# Mutating a nanobody against a cyclic nucleotide-binding domain protein

The target was a cyclic nucleotide-binding domain-containing protein from Alphaproteobacteria.

Target sequence: MEQILVAAATLPVSVLGPRAVLVNEGARTGKLYILKSGDLEVVRDGSTVAAIGDPGSVIGDMSALLDLPHSATVRTRNGAEVHVADDADAFLDAHPAAARHIAKLLAARLHKTTALLVDMRRQAKVREDQVMFDKIFALLE

Starting nanobody sequence: QVQLVESGGALVQPGGSLRLSCAASGFTISGARARWYRQAPGKEREWVAGMNEILKTISYEDSVKGRFTISRDDARNTVYLQMNSLKPEDTAVYYCNVRSRGSYWGQGTQVTVSS

Backbone model:
């Protein structure tokens, strides 16, 4: 059993029907959401850009950690059960293993994003695009 | 003993001003994340303003931008919310949240804007 789901077992569970909104783009809720069961989709500009179906998946980690607006709307497809930490800071303080897990998830996302940027930079054909990628990679260091 | 206590909530007329205080004891607020939330009856808690400890920025919810100012006085160990040009829709219980060694919440202070 994943340690994130063990920690989340003490949290209230929200049960959502099909096409229900879990979090709206732009919201700053201070909450953390952990998928228990079902599936979610990430929606931006009216289009689904990602799907989330693995139990233990974490929603809202960047928003909670940096106190930033959510970058996209997250909603259910066919319904979902979601653990809700009403105070993300308090939950992570009480569960250091969950915090370490989220750090690893964020590191993996950064690694994948960097790899994609390397590929796009390699395919860039104009000077302006190349200068833009140089600036991006300087920020990542 | 760790405490975070809000004060300064009152009944005011539209267009009026209030200054909310959030006094901390038992821990230091210097460099800490500080946030103000508000909650009207029957509504979800909403974020109002925040001081970000990592990004070193101050941010406001769109509906209060230009009217509210969050600030901190390290010598008094207190976070403030200056509220100007108050409107009836600003009526709510205002809560302060500060993250230091832990996440601390005050008990809330009532702001009522009514003619």
């Amino acid at each position: 059993m994943e340690q994130i789901l063990v920690a989340a077992a003490t949290l209230p569970v929200s049960v959502l029907g099909p096409r229900a909104v879990l979090v709206n783009e732009g919201a700053r809720t201070g909450k953390l959401y952990i998928l228990k069961s079902g599936d979610l989709e990430v929606v931006r500009d009216g289009s689904t850009v990602a799907a989330i179906g693995d139990p233990g998946s974490v929603i809202g980690d960047m928003s909670a950690l940096l106190d930033l607006p959510h970058s996209a709307t997250v909603r259910t497809r066919n319904g979902a059960e979601v653990h809700v930490a009403d105070d993300a800071d308090a939950f992570l303080d009480a569960h250091p293993a969950a915090a370490r897990h989220i750090a690893k998830l964020l590191a993996a996302r950064l690694h994948k994003t960097t790899a994609l940027l390397v590929d796009m930079r390699r395919q860039a054909k104009v000077r302006e695009d190349q200068v833009m990628f140089d600036k991006i990679f300087a920020l990542l260091e | 003993q760790v405490q975070l206590v809000e004060s300064g909530g009152a009944l005011v007329q539209p267009g009026g001003s209030l200054r909310l205080s959030c006094a901390a004891s038992g821990f230091t607020i210097s460099g800490a994340r500080a946030r103000w939330y508000r909650q009207a009856p029957g509504k979800e808690r909403e974020w109002v303003a925040g001081m970000n400890e990592i990004l070193k920025t101050i941010s406001y919810e769109d509906s209060v931008k230009g009217r509210f100012t969050i600030s901190r006085d390290d010598a008094r160990n207190t976070v403030y919310l200056q509220m100007n040009s108050l409107k009836p829709e600003d009526t709510a219980v205002y809560y302060c949240n500060v993250r230091s060694r832990g996440s601390y919440w005050g008990q809330g202070t009532q702001v009522t804007v009514s003619s």

All structures and outcomes here were computed predictions, and none was confirmed by experiment.

## CDR2 and the target's Leu66

Round 1 introduced p.Asn52Trp in the binder's CDR2 (numbering is sequential along each chain), and the predicted effect was negative. Asn52 had hydrogen-bonded to the backbone of target Leu66. Tryptophan rested against that leucine instead, while binder Ile54 lost its contact with it and binder Tyr37 gained one with target Thr29. Bulky aromatic packing was probably a poor exchange for the existing hydrogen bond and isoleucine contact.

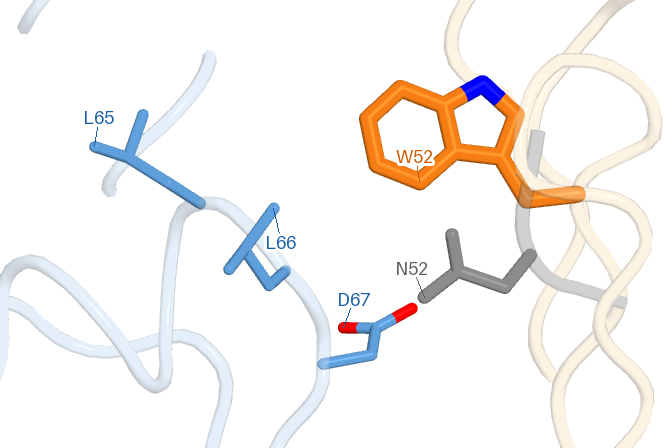
The p.Asn52Trp site, with the old side chain in gray, the new one in orange, and target Leu65, Leu66 and Asp67 in blue. These views use one predicted model apiece and draw its polar contacts as dashes; the description keeps to bonds found in a majority of the models.

Round 2 combined p.Asn52Trp + p.Lys56Tyr + p.Arg101Ser and was disfavored by the calculation relative to the starting design. In the binder, Lys56 in CDR2 had made no lasting contact, and Arg101 in CDR3 had only grazed target Asp93. The variant could not be placed reliably, so its contacts were unknown. The two added mutations did not rescue the tryptophan design.

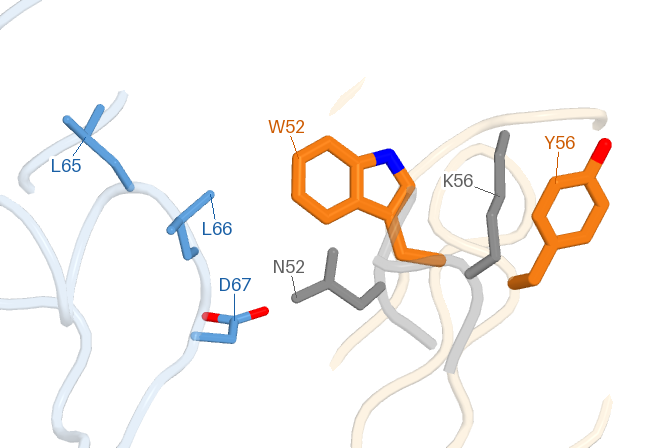
Mutations p.Asn52Trp + p.Lys56Tyr beside target Leu65, Leu66 and Asp67.

## CDR1 and the target's Asp67 and Asp89

In round 3, p.Arg33Tyr + p.Arg35Tyr + p.Ser59Gln + p.Arg101Tyr was predicted to be severely damaging. In CDR1, Arg33 had hydrogen-bonded to the helical backbone of target Ala64 and Leu65 and formed a salt bridge with target Asp89. Its neighbor Arg35 had paired with both target Asp67 and Asp89, whereas binder Ser59 and Arg101 had been marginal. No dependable binding geometry emerged. Neutral tyrosines cannot form salt bridges, a plausible cost against this acidic patch.

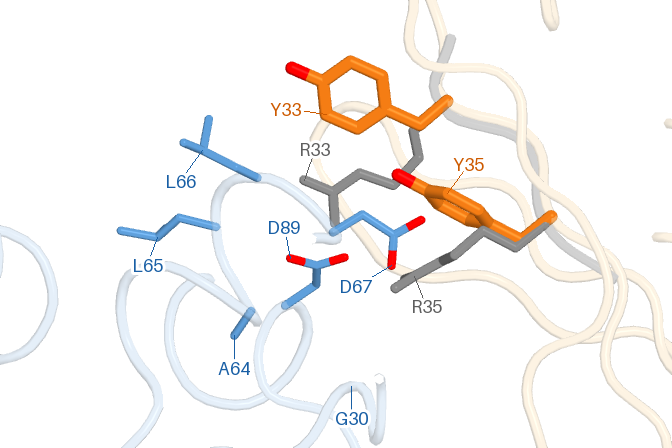
Mutations p.Arg33Tyr + p.Arg35Tyr, overlaid on the baseline pose, with target Ala64, Leu65, Asp67 and Asp89.

Round 4 tested p.Arg33Asn + p.Asn52Ile + p.Gly102Lys, and predicted affinity fell steeply. Asparagine lacks the charge and reach that binder Arg33 had used at target Asp89, and an isoleucine side chain cannot hydrogen-bond to the backbone of target Leu66. Lysine added bulk in CDR3, where Gly102 had just brushed target Asp93. The modelled complex was too uncertain to distinguish these possible causes.

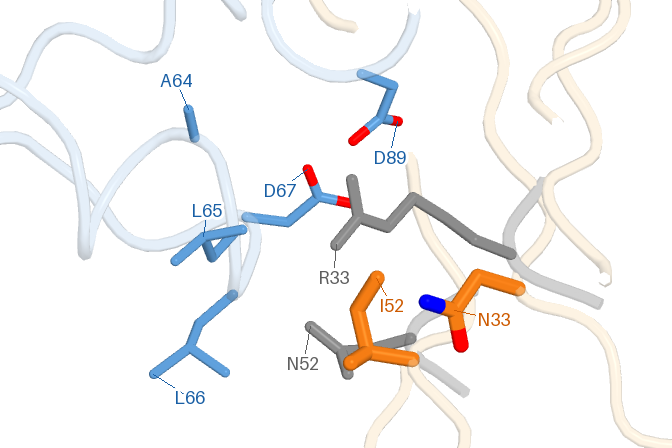
Mutations p.Arg33Asn + p.Asn52Ile near target Ala64, Leu65, Leu66 and Asp89.

For round 5, p.Arg35Pro + p.Leu55Lys + p.Arg101Tyr, the predicted effect was strongly negative. Proline removed the charge that had paired binder Arg35 with target Asp67 and Asp89, and may also have strained the backbone. In CDR2, a charged lysine replaced the Leu55 that had nestled against target Leu68. The binder's placement was unresolved, and no single mutation could be blamed.

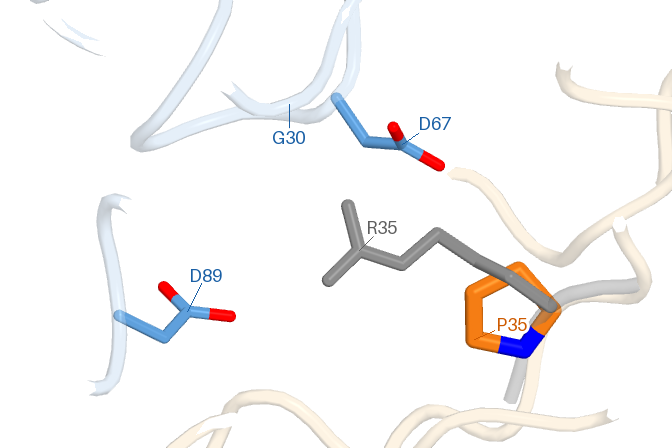
The p.Arg35Pro site, superimposed on the baseline pose, with target Gly30, Asp67 and Asp89.

Round 6 brought p.Arg33Asn + p.Arg35Thr + p.Leu55Pro, which the calculation heavily disfavored. Both CDR1 arginines became short, neutral, polar residues, and proline replaced the binder leucine beside target Leu68. There was no trustworthy pose to inspect. Polarity alone may have been insufficient at target Asp67 and Asp89, although a distorted CDR2 could also have contributed.

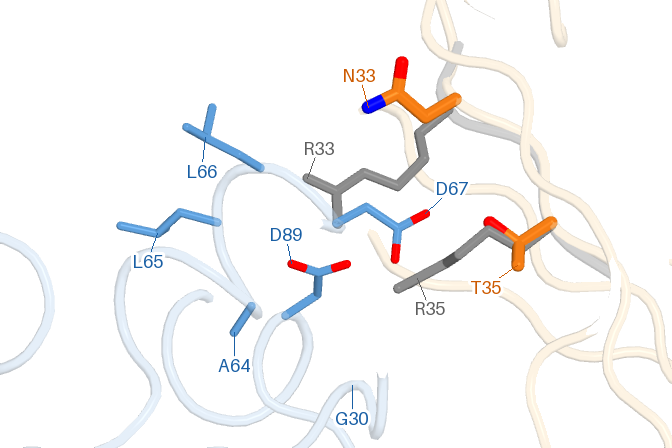
Mutations p.Arg33Asn + p.Arg35Thr, overlaid on the baseline pose, near target Ala64, Leu65, Asp67 and Asp89.

With p.Arg33Ile + p.Arg35Trp + p.Arg99Val + p.Gly102Tyr in round 7, predicted affinity fell sharply. Arg99 in CDR3 had lain against target Asp89 and formed salt bridges with it and with Asp93, one helical turn away. All three binder arginines around Asp89 thus became hydrophobic. The new contacts could not be determined, but such side chains would offer little to the target's carboxylates.

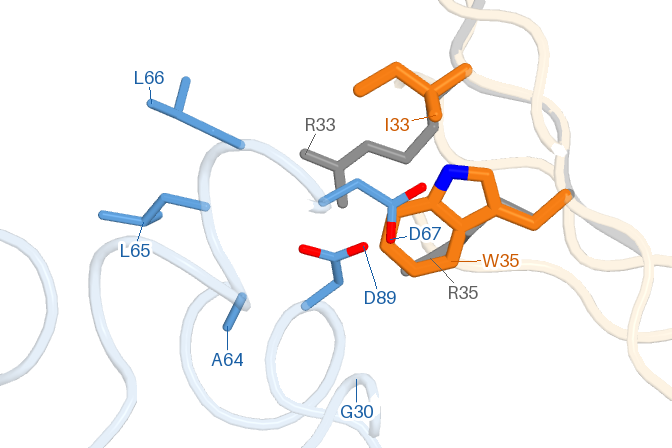
Mutations p.Arg33Ile + p.Arg35Trp, superimposed on the baseline pose, with target Leu65, Asp67 and Asp89.

Round 8 made p.Arg33Val alone, which was predicted to be damaging. Valine's short, branched, nonpolar side chain could reproduce neither the hydrogen bonds to target Ala64 and Leu65 nor the salt bridge to target Asp89. Although the pose was uncertain, the result suggested that a hydrophobic residue suited this polar site poorly. The starting design remained the baseline.

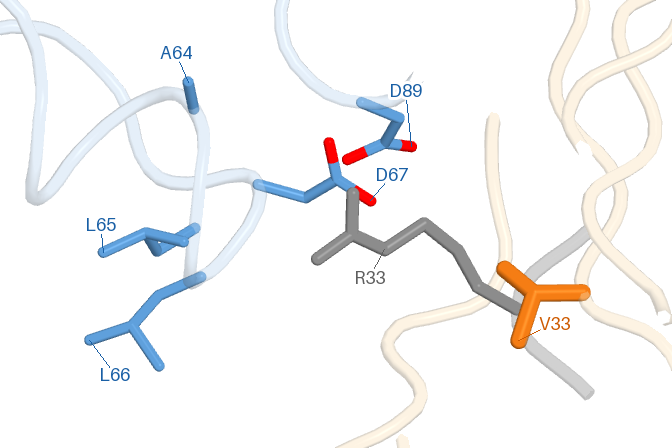
The p.Arg33Val site with target Ala64, Leu65, Leu66, Asp67 and Asp89.

## CDR2 and CDR3 around the interface rim

Round 9 introduced p.Lys56Tyr + p.Thr57Gly + p.Arg101Ser, and the predicted effect was positive. None of the new residues touched the target consistently. Binder position 101 lost its faint contact with target Asp93, while framework Tyr37 settled against target Thr29. These contacts did not clearly explain the gain, though glycine may have let CDR2 adjust its shape. All three mutations entered the baseline.

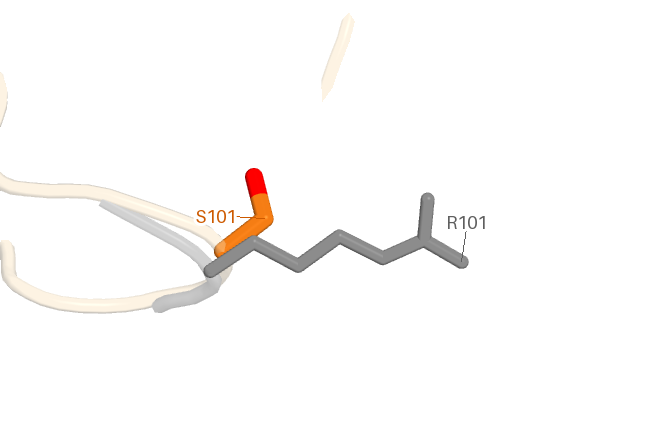
The p.Arg101Ser site, with no target residue near enough to be drawn.

In round 10, the CDR3 mutation p.Ser103Arg was predicted to be highly damaging. Ser103 had hydrogen-bonded to target Asp87 and fitted against target Asp89 and Ala90, where a loop meets a helix. The variant had no reliable placement. Despite carrying a complementary charge, arginine was probably too large for the space that serine occupied, and Ser103 was kept.

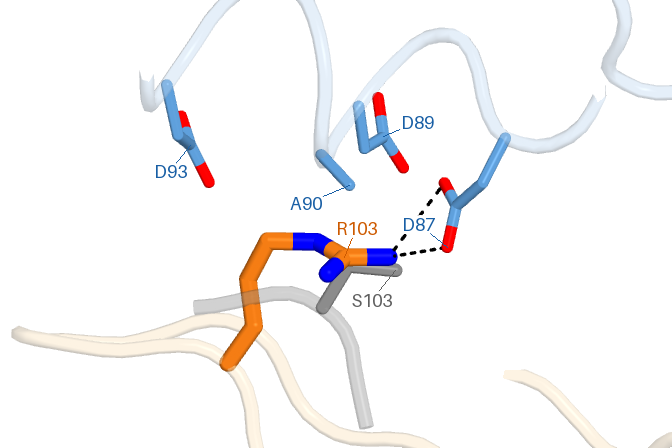
The p.Ser103Arg site among target Asp87, Asp89, Ala90 and Asp93.

## The three CDRs across the acidic patch

Round 11 tested p.Arg33Gln, and predicted affinity rose. In this baseline, binder Arg33 had bonded to the backbone of target Ala64 and Leu65 and formed salt bridges with target Asp67 and Asp89. Glutamine only skimmed Asp89, but binder Tyr56 now leaned on Asp67 and hydrogen-bonded to it. That new contact may have compensated, with polar glutamine remaining compatible with the site. Valine had been tested before Tyr56 was present, so the two substitutions were not directly comparable. Gln33 was carried forward.

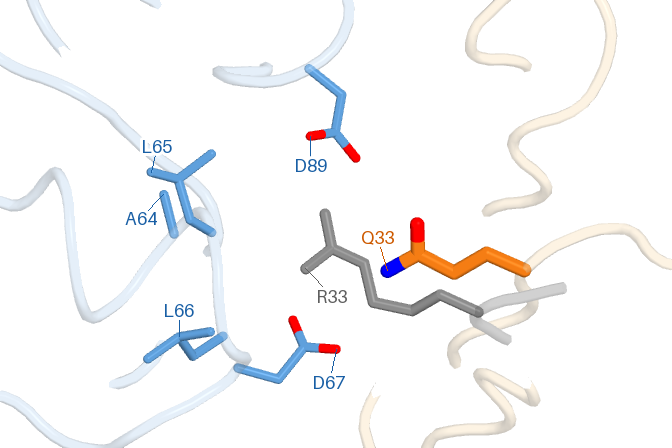
The p.Arg33Gln site beside target Ala64, Leu65, Leu66, Asp67 and Asp89.

Round 12, p.Gln33Arg + p.Tyr56Lys + p.Arg99Tyr, was predicted to be tolerated, with essentially no change. Binder Arg33 recovered its backbone hydrogen bonds and its salt bridge to target Asp89, while Lys56 gave up the tyrosine's hold on target Asp67. Binder Tyr99 replaced salt bridges with packing against target Asp89 and Asp93 and a hydrogen bond to the latter.

Elsewhere, binder Asn52, Leu55 and Ser59 gained contacts with target Leu66, Leu68 and Arg28, respectively. Framework Tyr37 left target Thr29, and framework Trp47 lost its backbone hydrogen bond with target Arg28 and its packing against Asp67. Gains and losses apparently balanced, and the baseline stayed as it was.

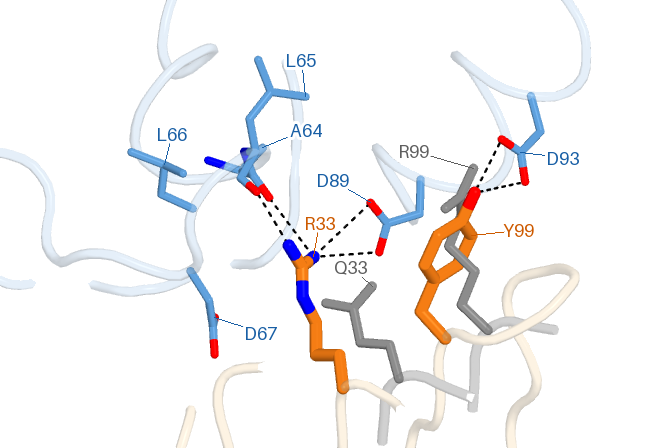
Mutations p.Gln33Arg + p.Arg99Tyr with target Ala64, Leu65, Asp67, Asp89 and Asp93.

Round 13 applied p.Gln33Trp + p.Arg35Asp + p.Leu55Arg + p.Arg99Leu and was strongly disfavored by the calculation. Binder Arg35 and Arg99 had together supplied salt bridges to target Asp67, Asp89 and Asp93, and binder Leu55 had rested on target Leu66. No credible arrangement was obtained. Aspartate at position 35 would be expected to repel the acidic patch, but its effect could not be separated from the others.

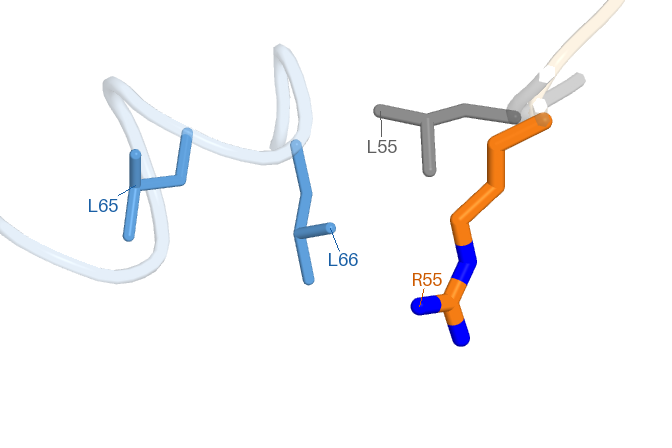
The p.Leu55Arg site, overlaid on the baseline pose, with target Leu65 and Leu66.

In round 14, p.Tyr56Asp + p.Asn97Leu + p.Arg99Leu + p.Gly102Arg had a large negative predicted effect. An acid replaced the binder tyrosine that had engaged target Asp67, and Leu99 could form no side-chain polar bonds with target Asp89 or Asp93. Binder Asn97 and Gly102 had made only glancing contacts with target Asp87 and Asp93, respectively. With the pose unresolved, repulsion and lost polar bonds remained plausible explanations. The round 11 baseline stood.

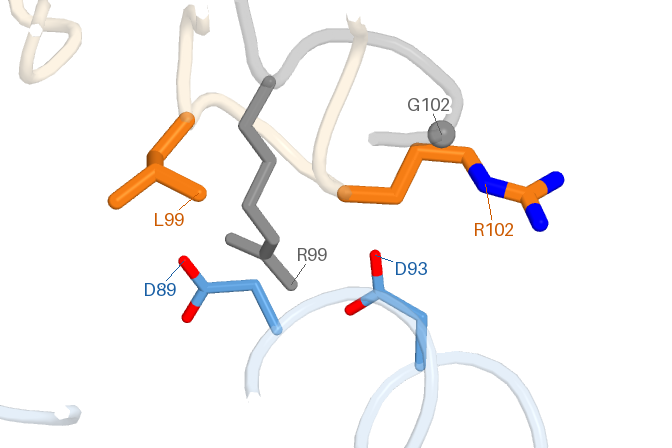
Mutations p.Arg99Leu + p.Gly102Arg near target Asp89 and Asp93.

Round 15 combined p.Gln33Arg + p.Asn52Trp + p.Ile54Pro + p.Arg99His and was favored by the calculation. Binder Arg33 hydrogen-bonded to the backbone of target Leu65 and paired with target Asp67 and Asp89, while binder Tyr56 kept its hold on Asp67. His99 in CDR3 traded salt bridges for packing against target Asp89 and Asp93 and a hydrogen bond to Asp93, much as tyrosine had.

In CDR2, Trp52 only brushed target Leu65, Leu66 and Asp67, and Pro54 made no lasting contact. Unlike in round 1, Asn52 and Ile54 had no steady contacts to lose, which may explain why tryptophan was now accommodated. No mutation could be credited alone, and all four joined the baseline.

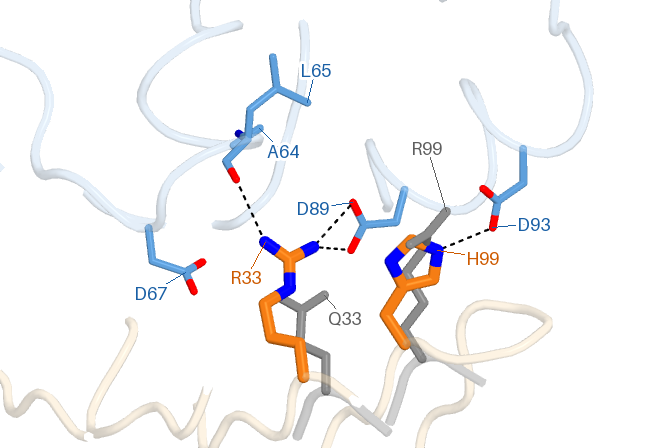
Mutations p.Gln33Arg + p.Arg99His with target Ala64, Leu65, Asp67, Asp89 and Asp93.

Round 16 introduced p.Ile29Val + p.Tyr56Lys + p.His99Arg, and predicted affinity fell greatly. Position 29 in CDR1 had no steady contact before or after. Binder Lys56 lost the tyrosine's hydrogen bond and packing at target Asp67. Binder Arg99 still lay against target Asp89, but exchanged histidine's contacts with target Asp93 for a salt bridge. Added positive charge was therefore no guarantee of improvement. Losing Tyr56 may have mattered, but the same loss was tolerated within round 12, so any cost probably depended on the surrounding residues.

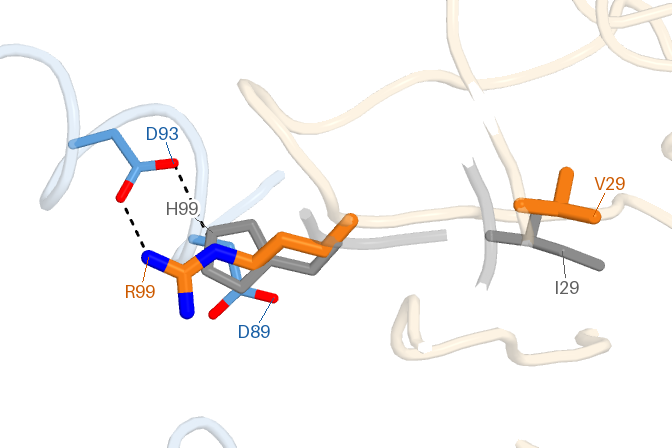
Mutations p.Ile29Val + p.His99Arg, shown with target Asp89 and Asp93.

## The whole interface

The best design came from round 15 and was strongly favored over the start, with a confidently predicted interface. It carried p.Asn52Trp + p.Ile54Pro + p.Lys56Tyr + p.Thr57Gly + p.Arg99His + p.Arg101Ser, position 33 having returned to arginine.

Final nanobody sequence: QVQLVESGGALVQPGGSLRLSCAASGFTISGARARWYRQAPGKEREWVAGMWEPLYGISYEDSVKGRFTISRDDARNTVYLQMNSLKPEDTAVYYCNVHSSGSYWGQGTQVTVSS

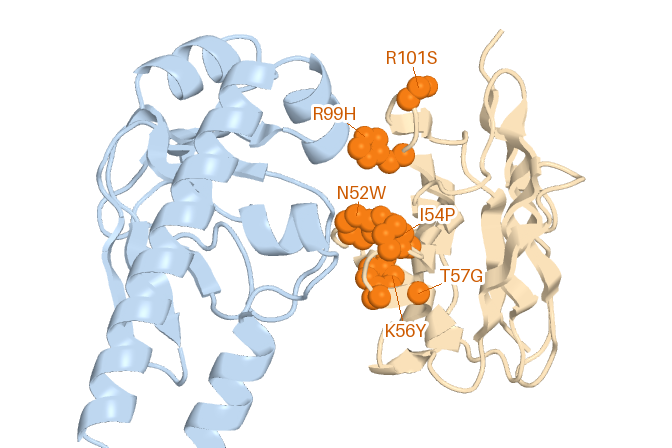
The whole final complex, with the target in pale blue, the binder in pale orange and side chains that differ from the start as orange spheres.

The predictions favored a binder that met target Asp67, Asp89 and Asp93 with well-placed arginines and rings capable of hydrogen bonding. Binder Arg35 bridged Asp67 and Asp89, and every variant replacing it fared far worse, although it was never changed alone. Binder position 33 suited arginine, or glutamine with Tyr56 engaging Asp67. Position 99 accommodated arginine, tyrosine or histidine, each able to make a polar bond to Asp93. The preferred combination was Arg33, Arg35, Tyr56 and His99.

Around this core, the favored design kept a small, polar Ser103 at target Asp87 and a hydrophobic Leu55 against target Leu66. Its framework residues Tyr37, Glu44, Arg45, Trp47 and Trp105 contacted target loops, including Arg28, Thr29, Lys31, Asp86 and Asp87, but their preferences went untested.

The predictions argued against valine at binder position 33, arginine at 103, and tryptophan at 52 while Asn52 still held its hydrogen bond. Less directly, the combined mutations argued against aliphatic residues at 99 and acidic ones at 35 or 56, where the binder faced the target's aspartates.